Client: The target is a DUF7770 domain-containing protein from Agaricomycetes.

Target sequence: MAAPPKAMNNIHDKYPDNDKMKHVFIQADNKAYPGYGDRHVLLWWSNSNDEDNDSNFVTQVIQLTGQAGNYNYYAPVVKPRSPTSTARHLQIDLGNFTREERDKILDLAKRVQFNKKSTVNGCRVWTRDLLESMVNQGLITKAKFESIDAEIPLMKRKEEA

Starting binder sequence: LDLSGLGKARNIEEFRRYVLEEVEAIAGSPKASARELADVRDFLEGENSKFAQFEGENFPNITKEQFKAAREELLAEFERLLREKQ

Predicted starting complex, target first:
Amino acid sequence: MAAPPKAMNNIHDKYPDNDKMKHVFIQADNKAYPGYGDRHVLLWWSNSNDEDNDSNFVTQVIQLTGQAGNYNYYAPVVKPRSPTSTARHLQIDLGNFTREERDKILDLAKRVQFNKKSTVNGCRVWTRDLLESMVNQGLITKAKFESIDAEIPLMKRKEEA
Amino acid sequence: LDLSGLGKARNIEEFRRYVLEEVEAIAGSPKASARELADVRDFLEGENSKFAQFEGENFPNITKEQFKAAREELLAEFERLLREKQ
């Protein structure tokens, strides 16, 4: 079979995470979303630094990517981002996190189980499971999780078809 | 460009539409910086562009020929939008 898919346009080697306190965001698609149905979601924080390029906006991204039947999780992934484009999405601030807490988010994300071939359990299900594990680890409050779950909305895991 | 959701594209039509929406958002914004415009051009222009590095393993229903044609069309549309903005 073909080699595993690769994370597209990953520049993590140049822009790894650092020790600064950072706001972590959950982002939900506001460009193609008609108000119902599938909606892409991800978590991100900024890895931009003063030493390389103060105007460069680069973000570490935590997401289940791909399409029904072809899901993948890659980490660590850093991508360049346009502030103009980023501002058009729904952005929910999860709070301010230390490097250690962000590393824990990555560890939790690595542990979220998913079926690569699923046709029913996509990014909103995966992300909900991640946020629930973050609640269990004290990284976000249950109230914050419930608000996000209702607003996007996220989706509970379903039995595979 | 924000291409975070691009991985959801199931075929060339969805892929092209997603990238085009990003191109339109940046090219059509009066507030987009020169840096943001240059980044779109760098993403699309030439055989060494980041766009040209896409591989079929991430998009099993899109051929290399379709990627090349889409890149050329998207670059042409970006340049057209910049001219209309003048």

Consultant: All structures and binding effects here are computational predictions, with no experimental measurements behind them.

Client: What does R10M+E21M+R35K do to the binder?

Consultant: Loop residue R10 rests against target Q67, E21 in helix 2 grazes target K31 and R88, and R35 in helix 3 hydrogen-bonds to target S55. The variant is a far poorer predicted binder. No reliable pose emerges, so the edits cannot be told apart.

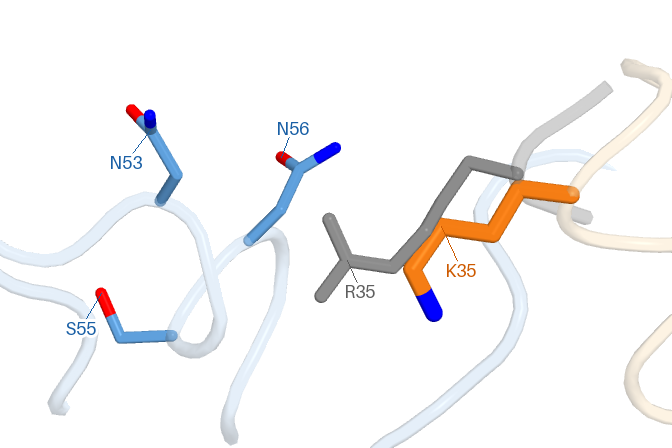
R35K near target N53, S55 and N56, with the old side chain gray, the new one orange and target residues blue. These views use one predicted model apiece and draw its polar contacts as dashes; the discussion ignores those that don't recur across predictions.

Client: How about K8P+E36Q+E55R?

Consultant: K8 in helix 1 pairs with target D38 and leans on target H40. E36 in helix 3 hydrogen-bonds to target S82 and T84 and touches P83, while loop residue E55 pairs with target K6. This underperforms badly in silico, with no dependable pose. Proline could disrupt the helix, and every edit removes or reverses an engaged charge.

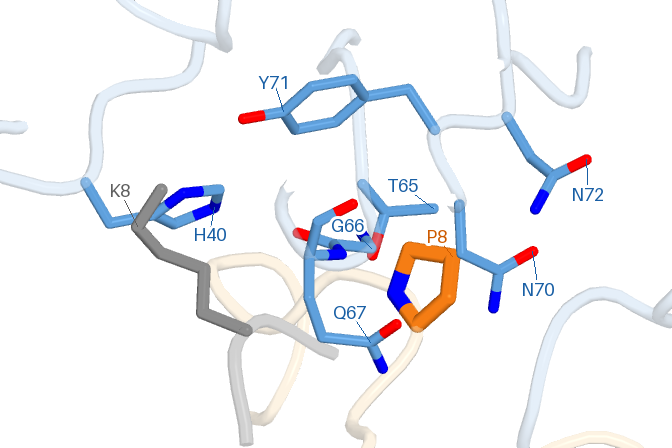
K8P overlaid on the parent's pose, near target H40, T65 and Q67.

Client: And S4Q+E22A+E57K?

Consultant: The backbone of S4, in helix 1, hydrogen-bonds to target H40 and Q63. E22 in helix 2 bonds with target K31 and S85, and loop residue E57 brushes target N70. The combination is predicted to be strongly deleterious, leaving placement uncertain. Alanine cannot keep E22's polar bonds, one possible cause.

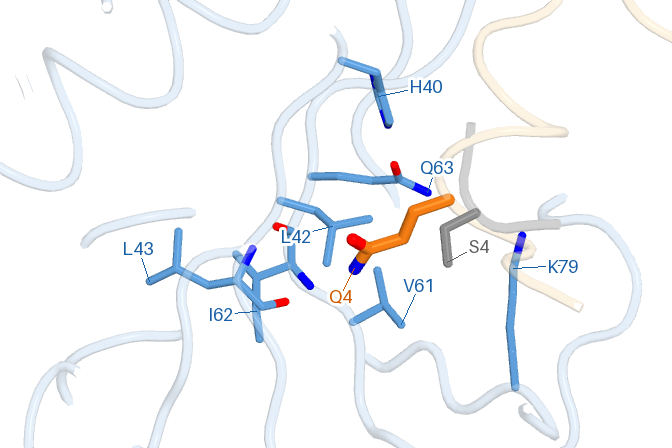
S4Q overlaid on the parent's pose, near target H40, L42 and Q63.

Client: What about L6F alone?

Consultant: L6, in helix 1, has no lasting target contact. Phenylalanine gives a poorer predicted binder. It just reaches target K79, while binder S4 loses its backbone bond to target H40, suggesting that the ring nudges the helix.

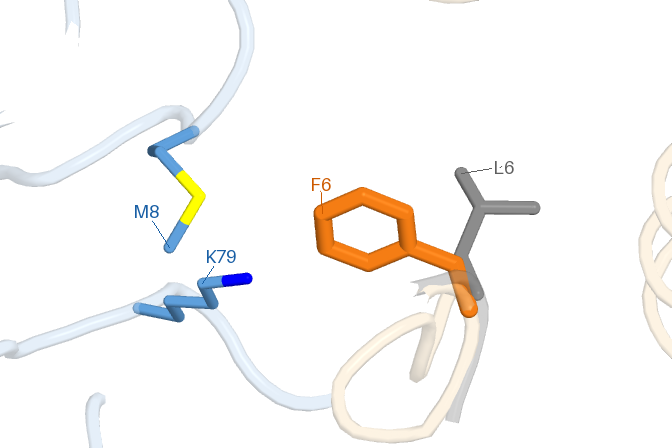
L6F with target M8 and K79.

Client: What happens with K8H+E24K+N61A?

Consultant: K8 has its salt bridge to target D38 and touches H40; E24 in helix 2 and loop residue N61 make no regular target contact. The variant outperforms in silico and becomes the parent sequence. H8 packs against target D38 and H40 and hydrogen-bonds to the latter. Binder R17 gains target P34, and binder Y18 gains target D29 and Y33. A compact polar ring may fit better than lysine, although K24 and A61, still without contacts, could contribute indirectly.

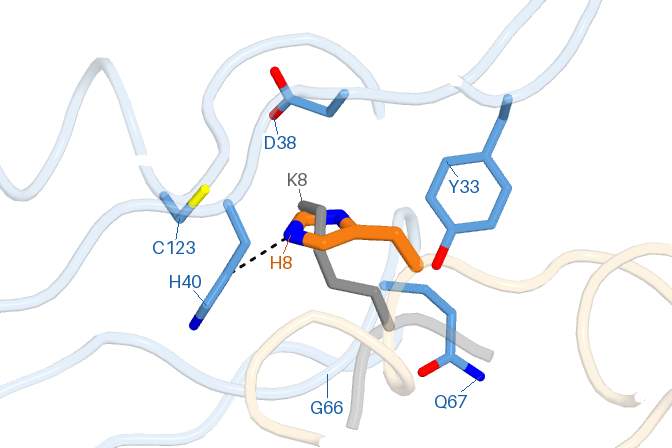
K8H with target D38, H40 and C123.

Client: How does H8Q+R10E+E36Y fare?

Consultant: H8 sits on target D38 and H40, R10 now skims target Y36, and E36 holds target S82 to T84. Predicted binding is much poorer, without a trustworthy pose. Losing the histidine ring, reversing a charge and replacing a carboxylate with a bulky ring are all plausible causes.

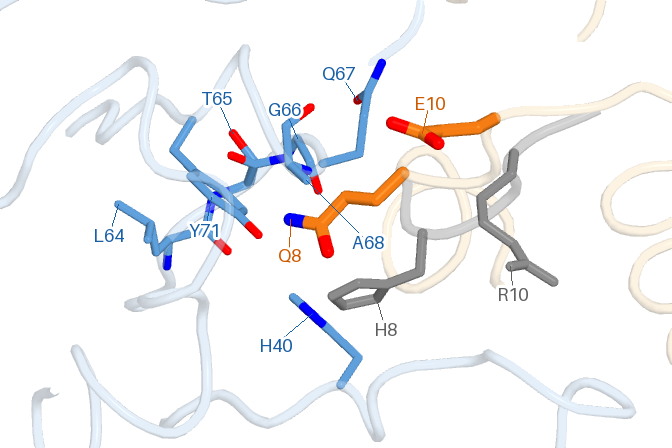
H8Q and R10E overlaid on the parent's pose, near target H40, T65 and Q67.

Client: And S4I?

Consultant: S4 hydrogen-bonds to target H40 through its backbone. The edit is predicted to be neutral and is not kept. Isoleucine packs against target L42, V61 and R81, and binder D2 also settles against R81. However, the H40 bond goes, as do binder D2's bond to target Q27 and binder R35's pairing with target D54. Hydrophobic gains seem to offset polar losses.

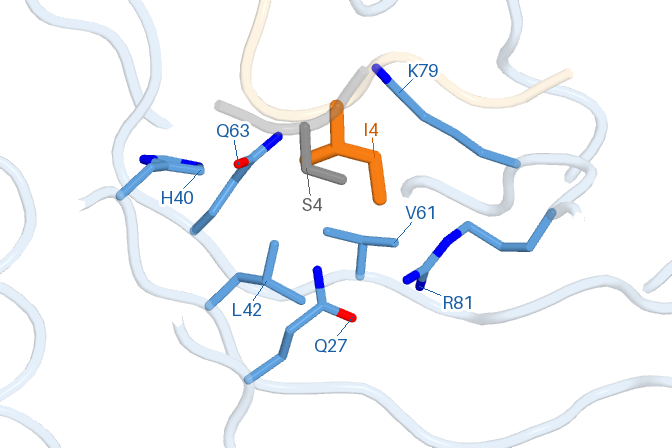
S4I with target H40, L42, V61 and R81.

Client: What of R35L+E36D+K50S?

Consultant: R35 forms a salt bridge with target D54, E36 bonds to target S82 and T84, and loop residue K50 grazes target N9. The result is a much poorer predicted binder with no credible pose. Leucine cannot form that bridge and aspartate shortens the reach, so either could matter.

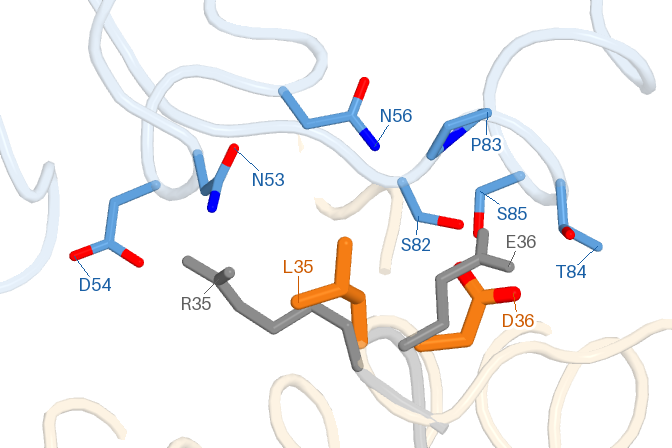
E36D and R35L overlaid on the parent's pose, near target D54, S82 and T84.

Client: What does E36D do by itself?

Consultant: E36 touches target P83 and hydrogen-bonds to S82 and T84, including the T84 backbone. Aspartate is predicted to be severely deleterious, again leaving the pose unresolved. The charge is unchanged, so length probably matters. Glutamate appears to reach the start of that target helix, where exposed backbone NH groups welcome a carboxylate. This edit could account for the previous result too.

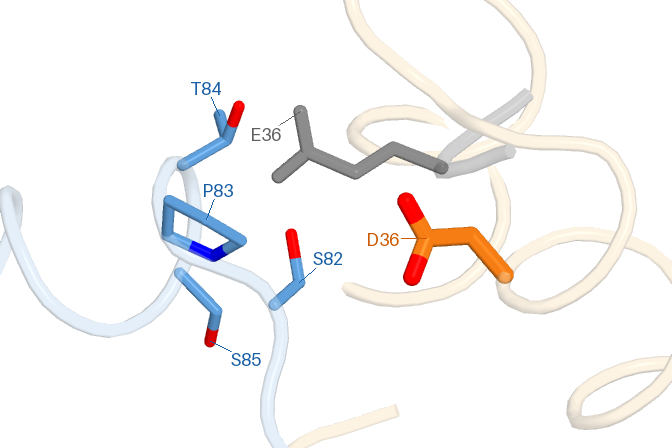
E36D with target S82, P83, T84 and S85.

Client: How about E14M+A25L+A32E?

Consultant: In helix 2, E14 brushes target P34 and A25 lies against target R88; loop residue A32 skims target T84. This heavily underperforms in silico, and no convincing pose forms. Larger side chains may crowd the alanine sites, though no edit is isolated.

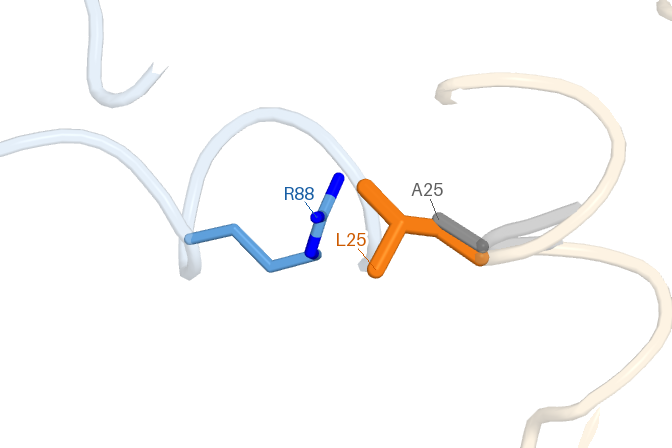
A25L overlaid on the parent's pose, near target R88.

Client: And E14T+E21D+P60R?

Consultant: E14 and E21 lightly touch target P34 and R88, respectively, and loop residue P60 has no stable target contact. The set is predicted to be deleterious. T14 bonds to the target's P34 backbone and packs against Y36, D21 bonds to target Y33, and R60 finds no partner. Meanwhile, binder R17, Y18 and R35 lose contacts with target P34, Y33 and D54, respectively, which may outweigh the gains.

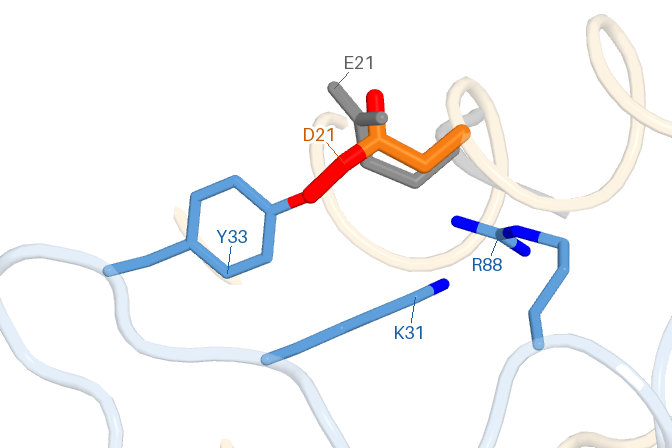
E21D with target K31, Y33 and R88.

Client: What about F78Y?

Consultant: F78, in helix 4, makes no sustained target contact. Tyrosine yields a better predicted binder, now the parent sequence. It makes none either, but binder G7 gains a backbone-to-backbone bond with target Q67 and binder R35 bonds to target N56, while binder R17 leaves target P34. The effect is presumably indirect, perhaps through the binder's own packing.

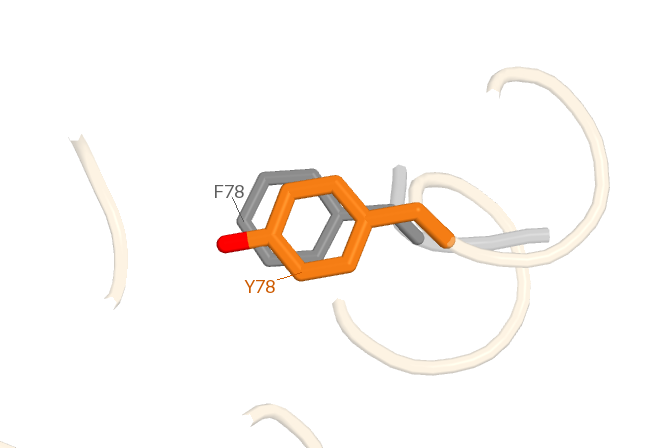
F78Y, with no target residue near enough to draw.

Client: How does L6F+R10K+F59Y compare?

Consultant: L6 has no regular target partner, R10 brushes target Y36 and Q67, and loop residue F59 also brushes Q67. The variant underperforms in silico. F6 and Y59 make no steady contact, K10 just reaches target D38, and the newly gained bonds from binder G7 and R35 vanish. L6F is a suspect, given its earlier result alone.

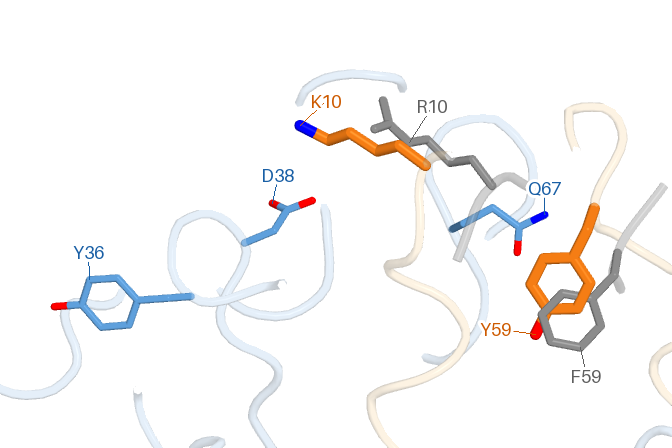
R10K and F59Y with target Y36, D38 and Q67.

Client: And R10K+E14N+F51D?

Consultant: R10 skims target Y36 and Q67. E14 now packs against target Y36 and bonds to it through its own backbone, while loop residue F51 has no persistent target contact. These edits are predicted to be beneficial, giving a new parent sequence. N14 keeps both Y36 interactions, and neither K10 nor D51 engages the target. The contacts do not explain the gain.

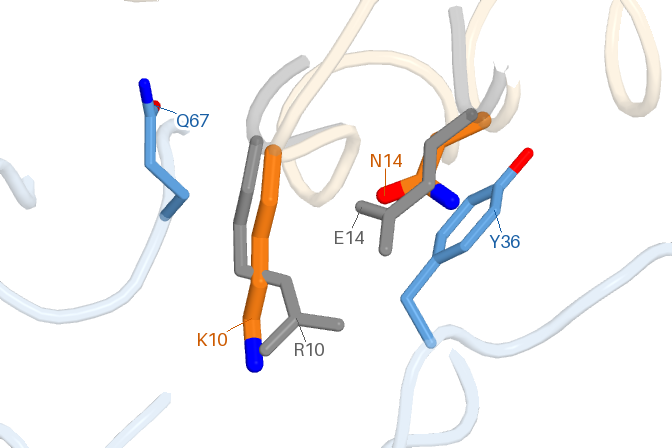
E14N and R10K with target Y36 and Q67.

Client: What happens with G7N+E21Y+K31L?

Consultant: G7 in helix 1 has its backbone bond to target Q67. E21 now lies against target A32 and Y33 and pairs with R88, and loop residue K31 grazes target T84. This is a far poorer predicted binder. N7 bonds to target H40 and the G66 backbone, Y21 bonds to target N30 and R88, and L31 has no partner. Despite other new bonds, binder S4 and H8 lose theirs to target H40, and binder N14 its bond to target Y36. Asparagine may compete for H40, and tyrosine cannot preserve the salt bridge.

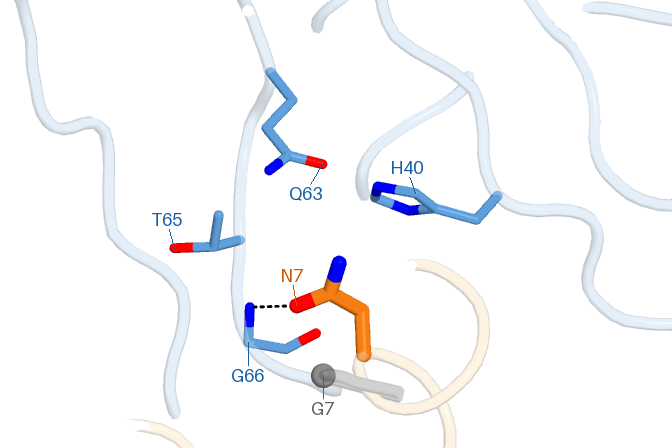
G7N with target H40, Q63, T65 and G66.

Client: What about L1E?

Consultant: L1, at the binder's N-terminus, lightly touches target P80, R81, S82 and S85. Glutamate is predicted to be highly deleterious, with no reliable pose. Such faint contacts do not explain this, although a charge beside binder D2 might disturb its pairing with target R81.

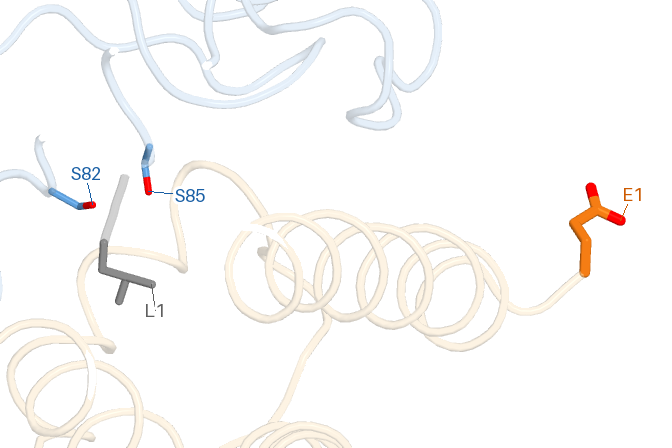
L1E overlaid on the parent's pose, near target S82 and S85.

Client: And G7L+A9F+E21D?

Consultant: G7 bonds to the target's Q67 backbone, loop residue A9 brushes target Y36 and Q67, and E21 contacts target A32, Y33 and R88. The variant underperforms sharply in silico. The pose moves: L7 and F9 only graze the target around Q67, and D21 pairs with target K31. Binder E22 trades target Y33 for R88 and H89, while binder N14 and Y18 lose their contacts of a backbone bond to target Y36 and packing on P34, respectively. Bulk at position 7 may prevent close backbone approach, but the other edits could share the blame.

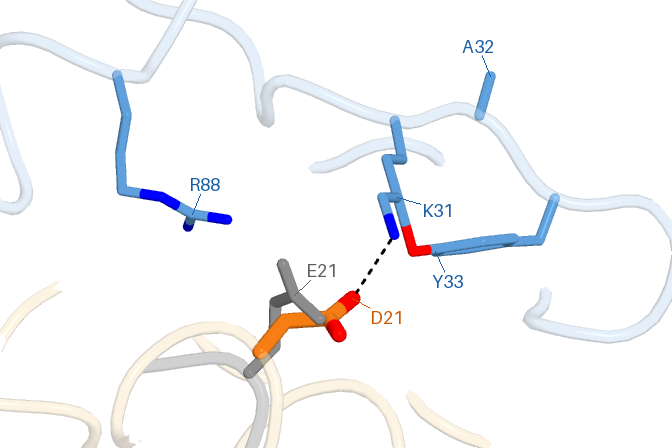
E21D with target K31, A32, Y33 and R88.

Client: Which design comes out best overall?

Consultant: The one carrying K8H+R10K+E14N+E24K+F51D+N61A+F78Y. It is a far better predicted binder than the start, with a confidently modelled interface.

Final binder sequence: LDLSGLGHAKNIENFRRYVLEEVKAIAGSPKASARELADVRDFLEGENSKDAQFEGENFPAITKEQFKAAREELLAEYERLLREKQ

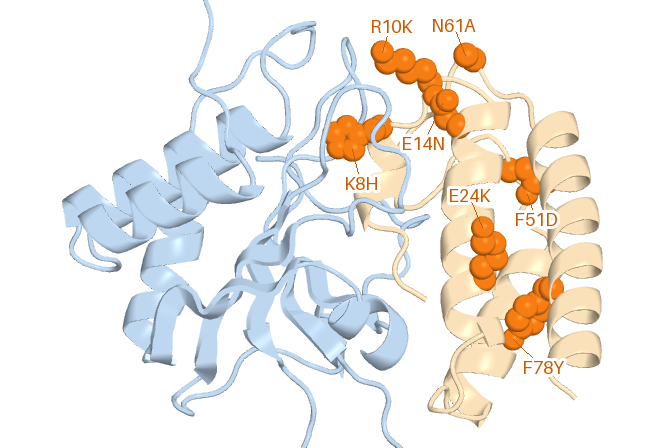
The final complex, with the target pale blue, the binder pale orange and side chains that differ from the start as orange spheres.

Client: What does this target want from a binder?

Consultant: The predictions favor a closely fitted, largely polar surface. Near the binder's N-terminus, that means acidic D2 for target Q27 and R81, the S4 backbone and H8 ring for target H40, and tiny G7 against the target's Q67 backbone. Position 4 also tolerates isoleucine, without net gain.

Along binder helix 2, N14, R17 and aromatic Y18 cover the target loop around Y33, P34 and Y36, with Y18 also bonding to target D29. Glutamates at 21 and 22 reach target R88, Y33 and S85, and small A25 sits against R88. In helix 3, long, polar R35 meets target N56, and full-length E36 holds target S82 to T84. Binder E55, E57 and N58 add polar links to target K79, N72 and Q67, respectively. Away from the interface, tyrosine is favored at 78.

The clearest edits to avoid are E36D, L1E and L6F, each unfavorable alone in the predictions. Enlarging G7 or A25 and replacing E21 also look risky, though that evidence comes only from combined edits. New contacts tend not to pay when they displace existing ones.